Design review of a minibinder against a bacterial DUF465 domain-containing protein

The starting design is an 80-residue helical minibinder that rests its first and fifth helices against a helical stretch of the target, a bacterial DUF465 domain-containing protein. All structures and binding changes here are a model's predictions, not observations.

Target sequence: MDQRERELMEKYAPQDEELRTLQGEHALYGKQLEKLESKPYRTPAEDMQVKQLKKQKLEAKTKLVAILERYAREA

Starting design: GPSERDVELVAAVVRRNRYNSNAIPRILEALERRGESPPSLASVRRLLSSAASEIERRLEELAGDPATFSALLDVLVEME

Predicted structure:
């Protein structure tokens, strides 16, 4: 997350439940990925889970950035 | 073919990265390293260079080539 995005999150997250939820989801997916990716090997099912978590993390990020960009335009 | 959810995700990422002089070459290089053909690279380059009004149409066209679409999604996910 770049500096501008961090500033917008700090300003608007206290008053926007959706921003807080997306930030939490993004962080949770990141922690789950760290756990799986730290393993010396993964089963095929775990490899599929890694792909799904990466997609979910990216989805949360894109939704979060879209909301922040809307705030920036409206300010 | 690709799911509607995956198409929406790629659309969101493309909109965010349009005109980013560093992102486009990185994406195309990653696809080339994966062995993507020149026609597939050209299709992705057209998408990444598209005006906002054309992104949905070009993504629908790209979704007709599931292998190229899947490769692009994989690259975008890995670059996050």
């Amino acid at each position: 997350m770049d500096q501008r995005e961090r500033e917008l999150m700090e300003k608007y997250a206290p008053q926007d439940e959706e921003l807080r939820t997306l930030q939490g989801e993004h962080a949770l997916y990141g922690k789950q990925l760290e756990k799986l990716e730290s393993k010396p090997y993964r089963t095929p099912a775990e490899d599929m889970q890694v792909k799904q978590l990466k997609k979910q993390k990216l989805e949360a990020k894109t939704k979060l950035v879209a909301i922040l960009e809307r705030y920036a335009r409206e300010a | 073919g690709p799911s509607e959810r995956d198409v929406e995700l790629v659309a969101a990422v493309v909109r965010r990265n349009r005109y980013n002089s560093n992102a486009i070459p990185r994406i195309l290089e990653a696809l080339e390293r994966r062995g993507e053909s020149p026609p597939s690279l050209a299709s992705v380059r057209r998408l990444l260079s598209s005006a906002a009004s054309e992104i949905e149409r070009r993504l629908e066209e790209l979704a007709g080539d599931p292998a190229t679409f899947s490769a692009l999604l994989d690259v975008l996910v890995e670059m996050e």

On binder helix 1, L9 lies against target L58 and E59, A12 against target T62, and V13 against target L58, while R5 and D6 form salt bridges with target E59 and K55, respectively. On helix 5, V77 meets target K54 and K55, and E78 pairs with target K54. The terminal E80 rests on target L58. Every replacement is in the binder, and each variant is compared with the working design, the best one so far.

The first variant combines R16L, L76F and V77D. R16 grazes target L58, K61, T62 and V65, L76 grazes target L58, and V77 lies against target K54 and K55. Predicted affinity is far lower, and the model cannot place the binder reliably. Aspartate may suit the lysines' charged tips but not their nonpolar stems, though any of the replacements could be responsible.

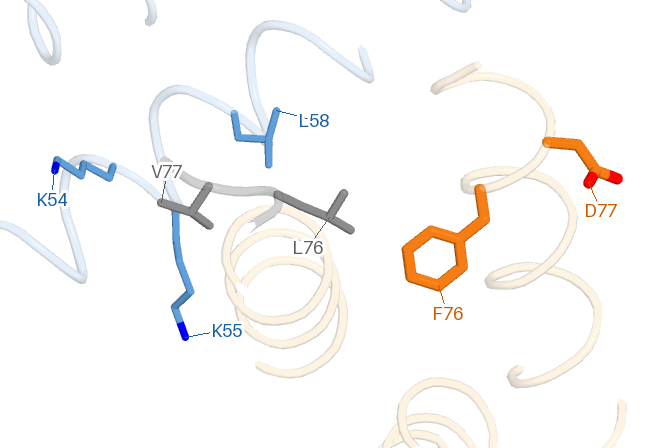
V77D and L76F are overlaid on the earlier pose near target K54, K55 and L58, with old side chains gray, new ones orange and target residues blue. The close-ups each come from a single predicted structure, whose polar contacts are dashed; the text follows the consensus of the predictions, so the two can differ.

Next come P25E, V77I and E80D. P25 in helix 2 has no consistent target contact, V77 sits on target K54 and K55, and E80 on target L58. The variant outperforms in silico and becomes the working design. I77 and D80 keep the same partners, and E25 stays off the interface. Isoleucine's extra carbon may cover the lysine stems better, but its effect is not isolated.

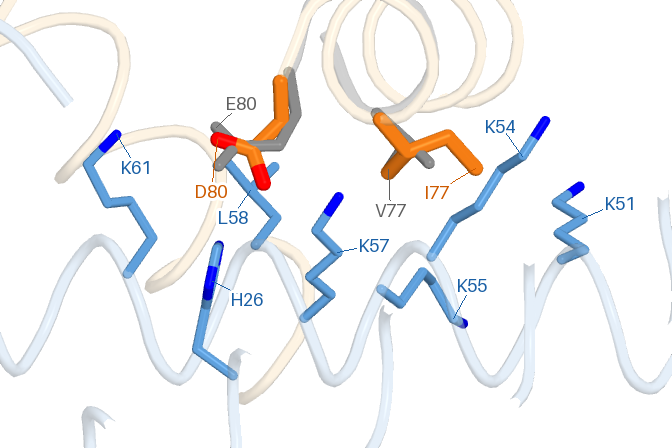
V77I and E80D are shown near target K54, K55 and L58.

R5Y, A12Q and V13A all alter helix 1, where R5 pairs with target E59, A12 meets target T62 and V13 meets target L58. This combination is predicted to bind far worse and has no dependable placement. Glutamine may crowd the space alanine fitted, while shrinking V13 could leave a gap beside the target leucine.

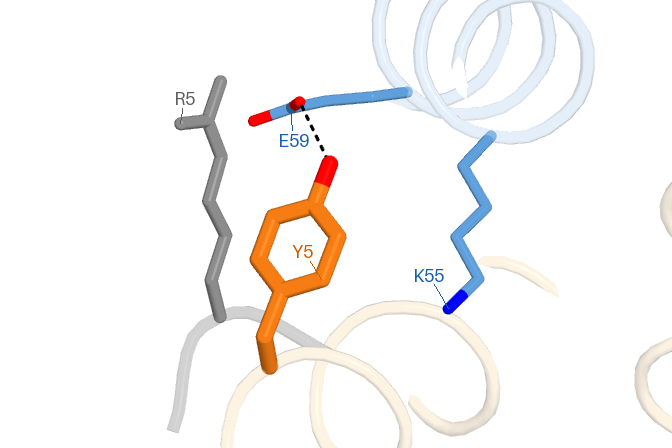
R5Y is shown with target K55 and E59.

D6E, L9F and R16F replace a salt bridge partner of target K55, the leucine against target L58 and E59, and the arginine now resting on target V65. The set is predicted to be strongly deleterious, and the binding mode becomes uncertain. The added aromatic rings may be too bulky to let helix 1 lie close.

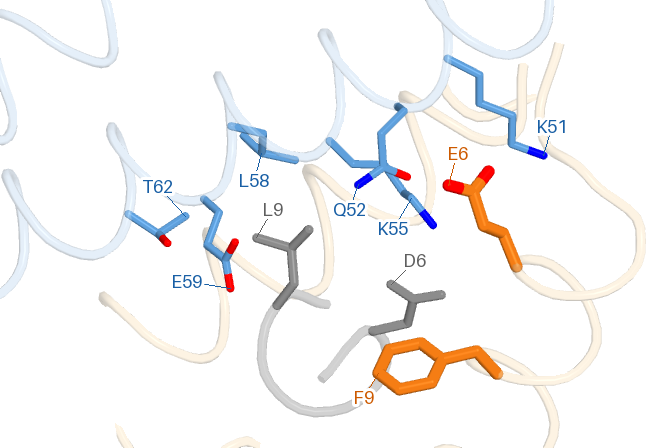
L9F and D6E are overlaid on the earlier pose near target K55, L58, E59 and T62.

In helix 5, L73V, L76A and E78Q change residues that respectively lean on target K55, brush target L58, and both press on and pair with target K54. The variant underperforms badly in silico, with no convincing complex. Shortening the leucines might loosen the helix's support, and glutamine cannot supply the charge for a salt bridge.

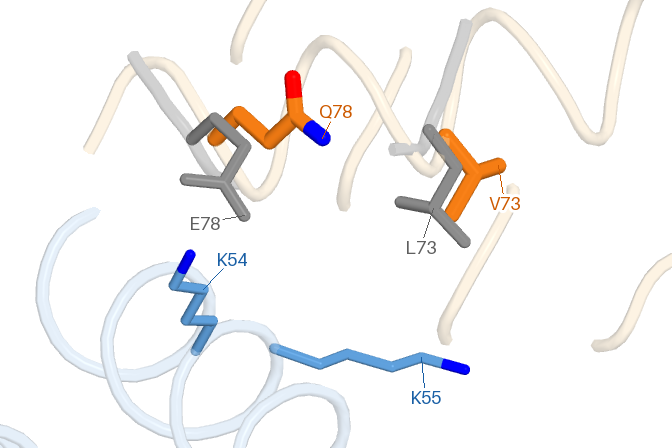
E78Q and L73V are shown with target K54 and K55.

The following variant carries R16Q, A51P and D80N. R16 rests on target V65, A51 is in a loop off the interface, and D80 contacts target L58. Predicted affinity is higher, and the working design takes on all three. Q16 hydrogen-bonds to the backbone of target T62 and nestles against target T62 and V65, while N80 only skims target K57 and L58. Binder I77 gains contact with target K51, and L73 loses its hold on target K55. A neutral hydrogen-bonding side chain plausibly suits a site beside the positive target K61 better than arginine does, although the other replacements may contribute.

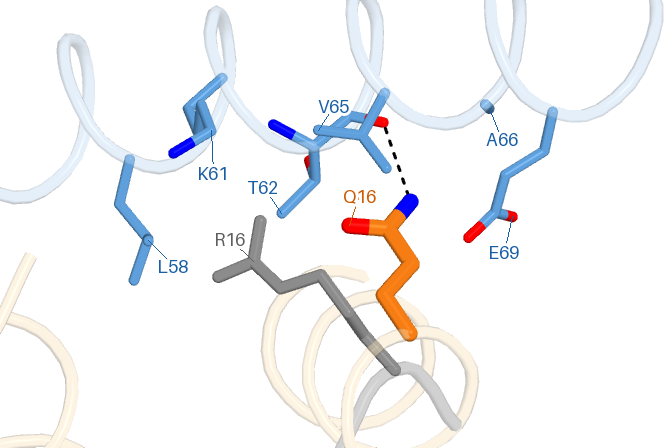
R16Q is shown with target L58, K61, T62 and V65.

L76T, E78Y and N80D affect a light contact with target L58, the salt bridge with target K54, and light contacts with target K57 and L58, respectively. Together they are predicted to be neutral and are not kept. T76 still brushes target L58, D80 has no lasting contact, and Y78 lies along target K51 and K54. A ring against the lysine stems may make up for the lost charge pair.

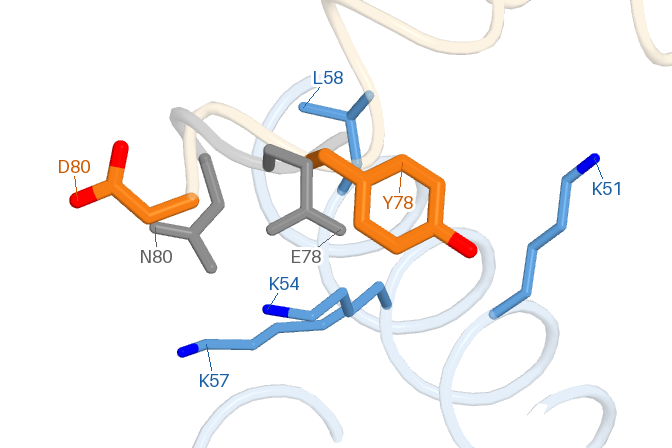
E78Y and N80D are shown near target K51, K54, K57 and L58.

L9Y, Q16M and I77L are tried together. L9 meets target L58 and E59, Q16 holds the backbone hydrogen bond to target T62, and I77 spans target K51, K54 and K55. The result is far inferior by the score, and no trustworthy arrangement emerges. Methionine cannot donate that hydrogen bond, tyrosine adds bulk and leucine branches differently from isoleucine, so there are several possible causes.

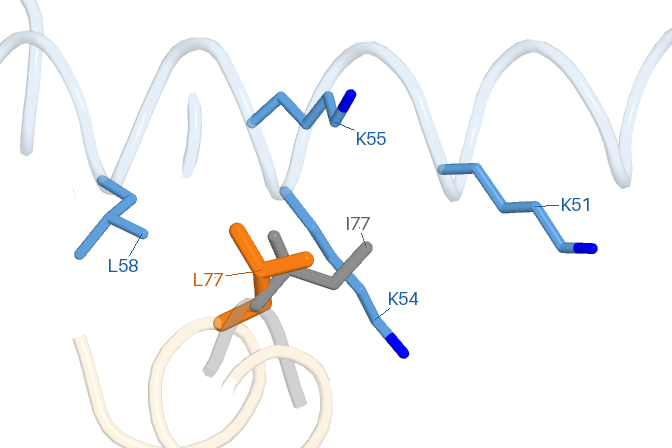
I77L is shown with target K51, K54, K55 and L58.

R5S, Q16R and E29R replace the partner of target E59, the glutamine on target T62 and V65, and a helix 2 residue off the interface. The variant is predicted to bind worse. S5 and R29 make no stable contact, and R16 gives up the hydrogen bond to lie against target K61, where repulsion is a likely cost. Elsewhere, binder D6 nears the like-charged target E59, L9 reaches target T62, and I77 and E78 lose packing against target K51 and K54, respectively.

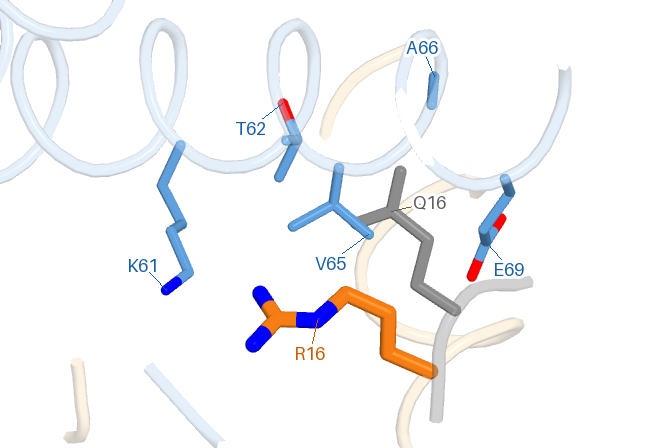
Q16R is shown with target K61, T62 and V65.

Q16W, L76F and I77W put aromatic rings where the binder meets target T62 and V65, grazes target L58, and covers target K51, K54 and K55. Predicted affinity falls sharply, and the model finds no reliable fit. Tryptophan may be too large at 16, at 77 or at both.

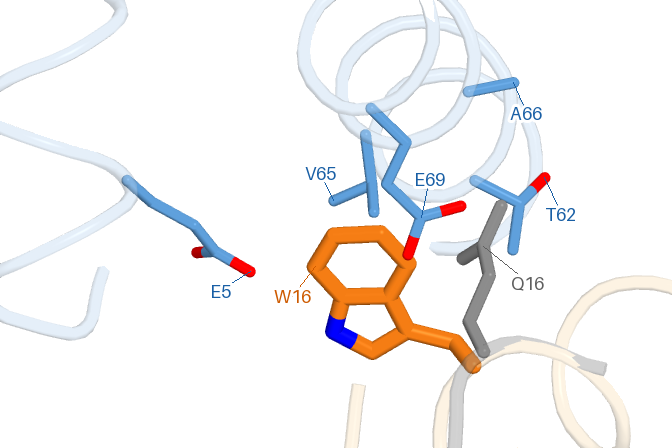
Q16W is overlaid on the earlier pose near target T62, V65, A66 and E69.

L9Y returns with L73A and D74Q. L9 sits against target L58 and E59, L73 is only just in reach of target K55, and D74 forms a salt bridge with target K51. These replacements are predicted to be highly deleterious and leave the placement unresolved. The recurrence of L9Y suggests crowding there, but the lost charge and shortened leucine could also matter.

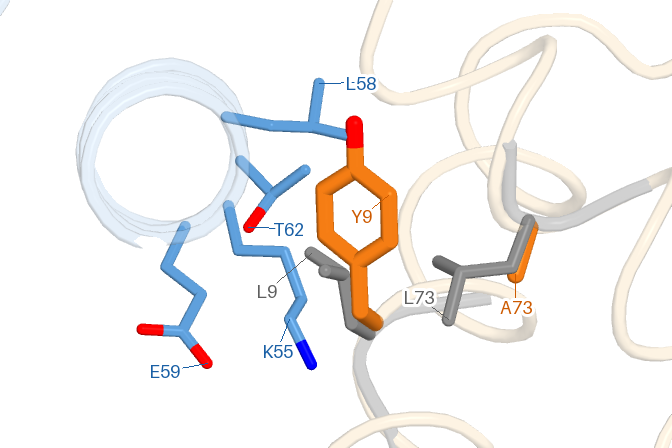
L9Y and L73A are overlaid on the earlier pose near target K55, L58, E59 and T62.

V7I in helix 1, Y19F in the following loop and N22D in helix 2 change residues with no regular target contact. The variant is superior by the score and becomes the working design. The new side chains also stay off the target, while binder D6 approaches target E59 and I77 loses contact with target K51. These contacts do not explain the gain, which may arise within the binder's own fold.

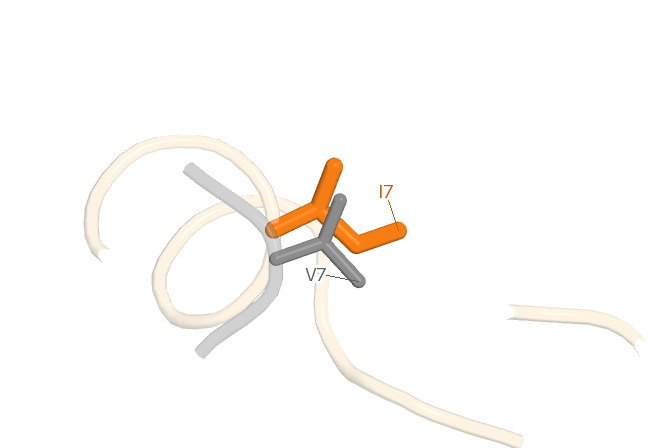
V7I is shown, with no target residue close enough to draw.

A23Q in helix 2 accompanies E56D and E60R in helix 4, all outside the interface. Predicted affinity is essentially unchanged, so the working design stands. None of the new residues engages the target, which probably explains the tolerance.

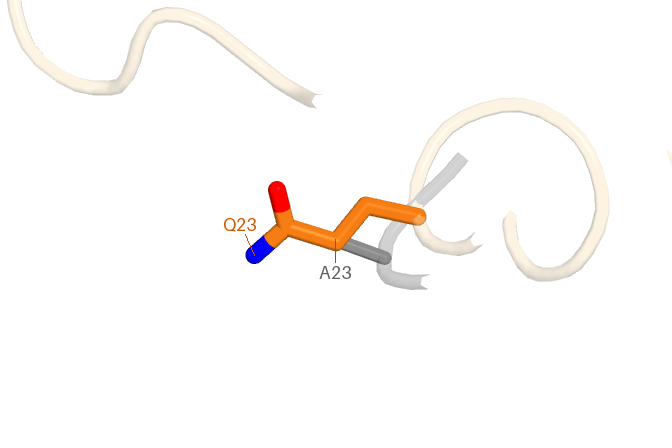
A23Q is shown, with no target residue within drawing range.

R5S, E56D and L76F replace the arginine paired with target E59, a noncontacting glutamate and the leucine brushing target L58. The variant performs about equally in silico and is not adopted. S5 loses the salt bridge, D56 stays clear and F76 still only brushes target L58. The R5 pairing therefore seems dispensable, and R5S and L76F look less likely to have caused the earlier losses.

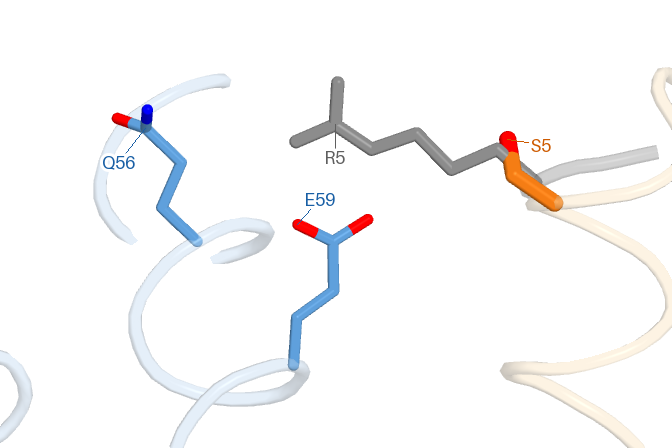
R5S is shown with target Q56 and E59.

A23Q, V44I and R58L alter binder helices 2, 3 and 4 at positions that do not engage the target. The predicted effect is neutral, and nothing is carried forward. The new residues form no lasting target contacts, so the binding face is presumably undisturbed.

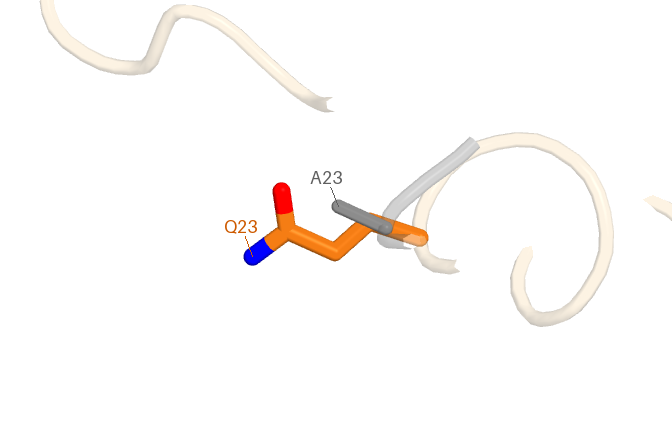
A23Q is shown without target residues, as none lies nearby.

Q16Y comes with S21P in helix 2 and G64R in helix 4. Of the old residues only Q16 touches the target, at T62 and V65. This variant underperforms in silico. Y16 stretches over target V65, A66 and E69 but loses the hydrogen bond to target T62, while P21 and R64 stay off the interface and binder D6 moves away from target E59. Broader packing may not repay the lost bond, though proline could also disturb helix 2.

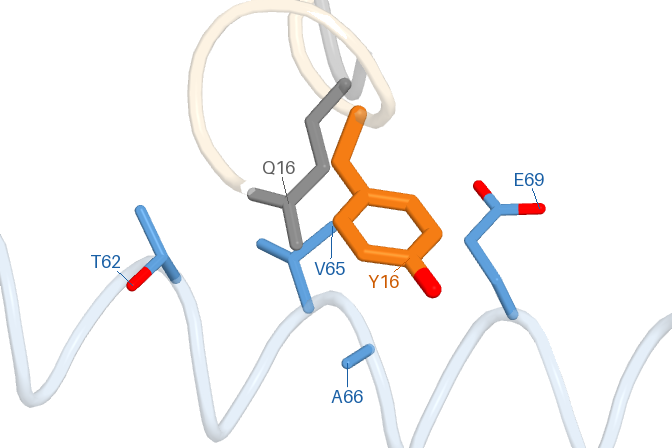
Q16Y is shown with target T62, V65, A66 and E69.

L9F, V13T and I77R change nonpolar contacts, with L9 now on target K55, L58 and E59, V13 on target L58, and I77 on target K54 and K55. The variant is predicted to bind much worse, with no credible binding mode. A ring may crowd position 9, a hydroxyl suits the target leucine poorly, and arginine would bring positive charge up to the lysines.

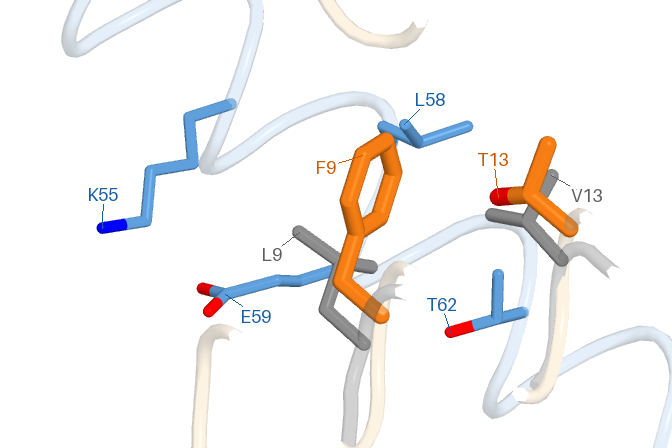
L9F and V13T are overlaid on the earlier pose near target K55, L58, E59 and T62.

Q16R, S43R and N80D replace the hydrogen bond donor to target T62, a noncontacting serine in helix 3, and the terminal residue now resting on target L58. Predicted affinity is much lower, although the binder is still placed. R16 touches target V65 but sits near the like-charged target K61. D80 stays on target L58, R43 makes no stable contact, and binder I77 regains target K51. Both variants that restore R16 lose ground, which points to repulsion and the missing hydrogen bond, though the contacts do not explain why this loss is larger.

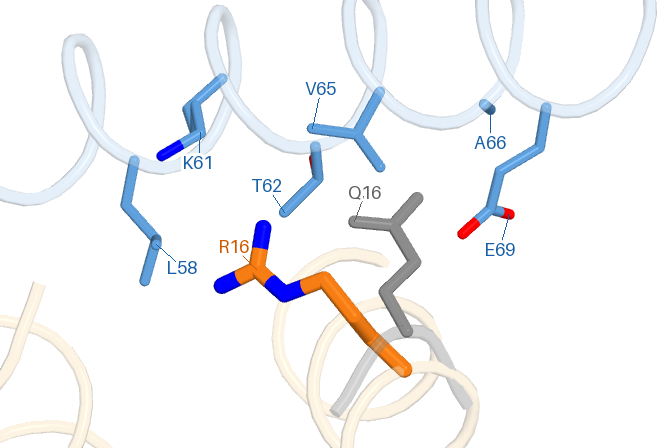
Q16R is shown with target L58, K61, T62 and V65.

The best design overall is the working design reached with V7I, Y19F and N22D, which also carries R16Q, P25E, A51P, V77I and E80N relative to the start. It is predicted to bind far better than the starting design, and its interface is modelled with confidence.

Final design: GPSERDIELVAAVVRQNRFNSDAIERILEALERRGESPPSLASVRRLLSSPASEIERRLEELAGDPATFSALLDVLIEMN

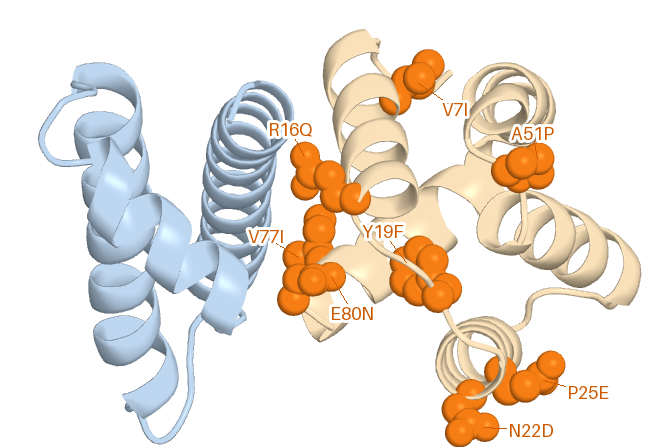
The final complex shows the target in pale blue, the binder in pale orange and side chains that differ from the start as orange spheres.

The predictions favor compact nonpolar side chains along the target helix, with binder L9 and V13 around target L58, A12 against target T62, and I77 across target K54 and K55. At 16 they favor glutamine, which hydrogen-bonds to the backbone of target T62 without placing positive charge beside target K61. Acidic D6, D74 and E78 pair with target K55, K51 and K54, respectively, although tyrosine at 78 appears tolerated. The R5 salt bridge and the light contacts at 76 and 80 seem more adaptable.

The predictions argue against aromatic rings at 9, arginine or large nonpolar residues at 16, smaller or polar residues at 13, and charge or great bulk at 77. Because replacements always come in groups, these preferences are inferred from patterns and are not isolated effects.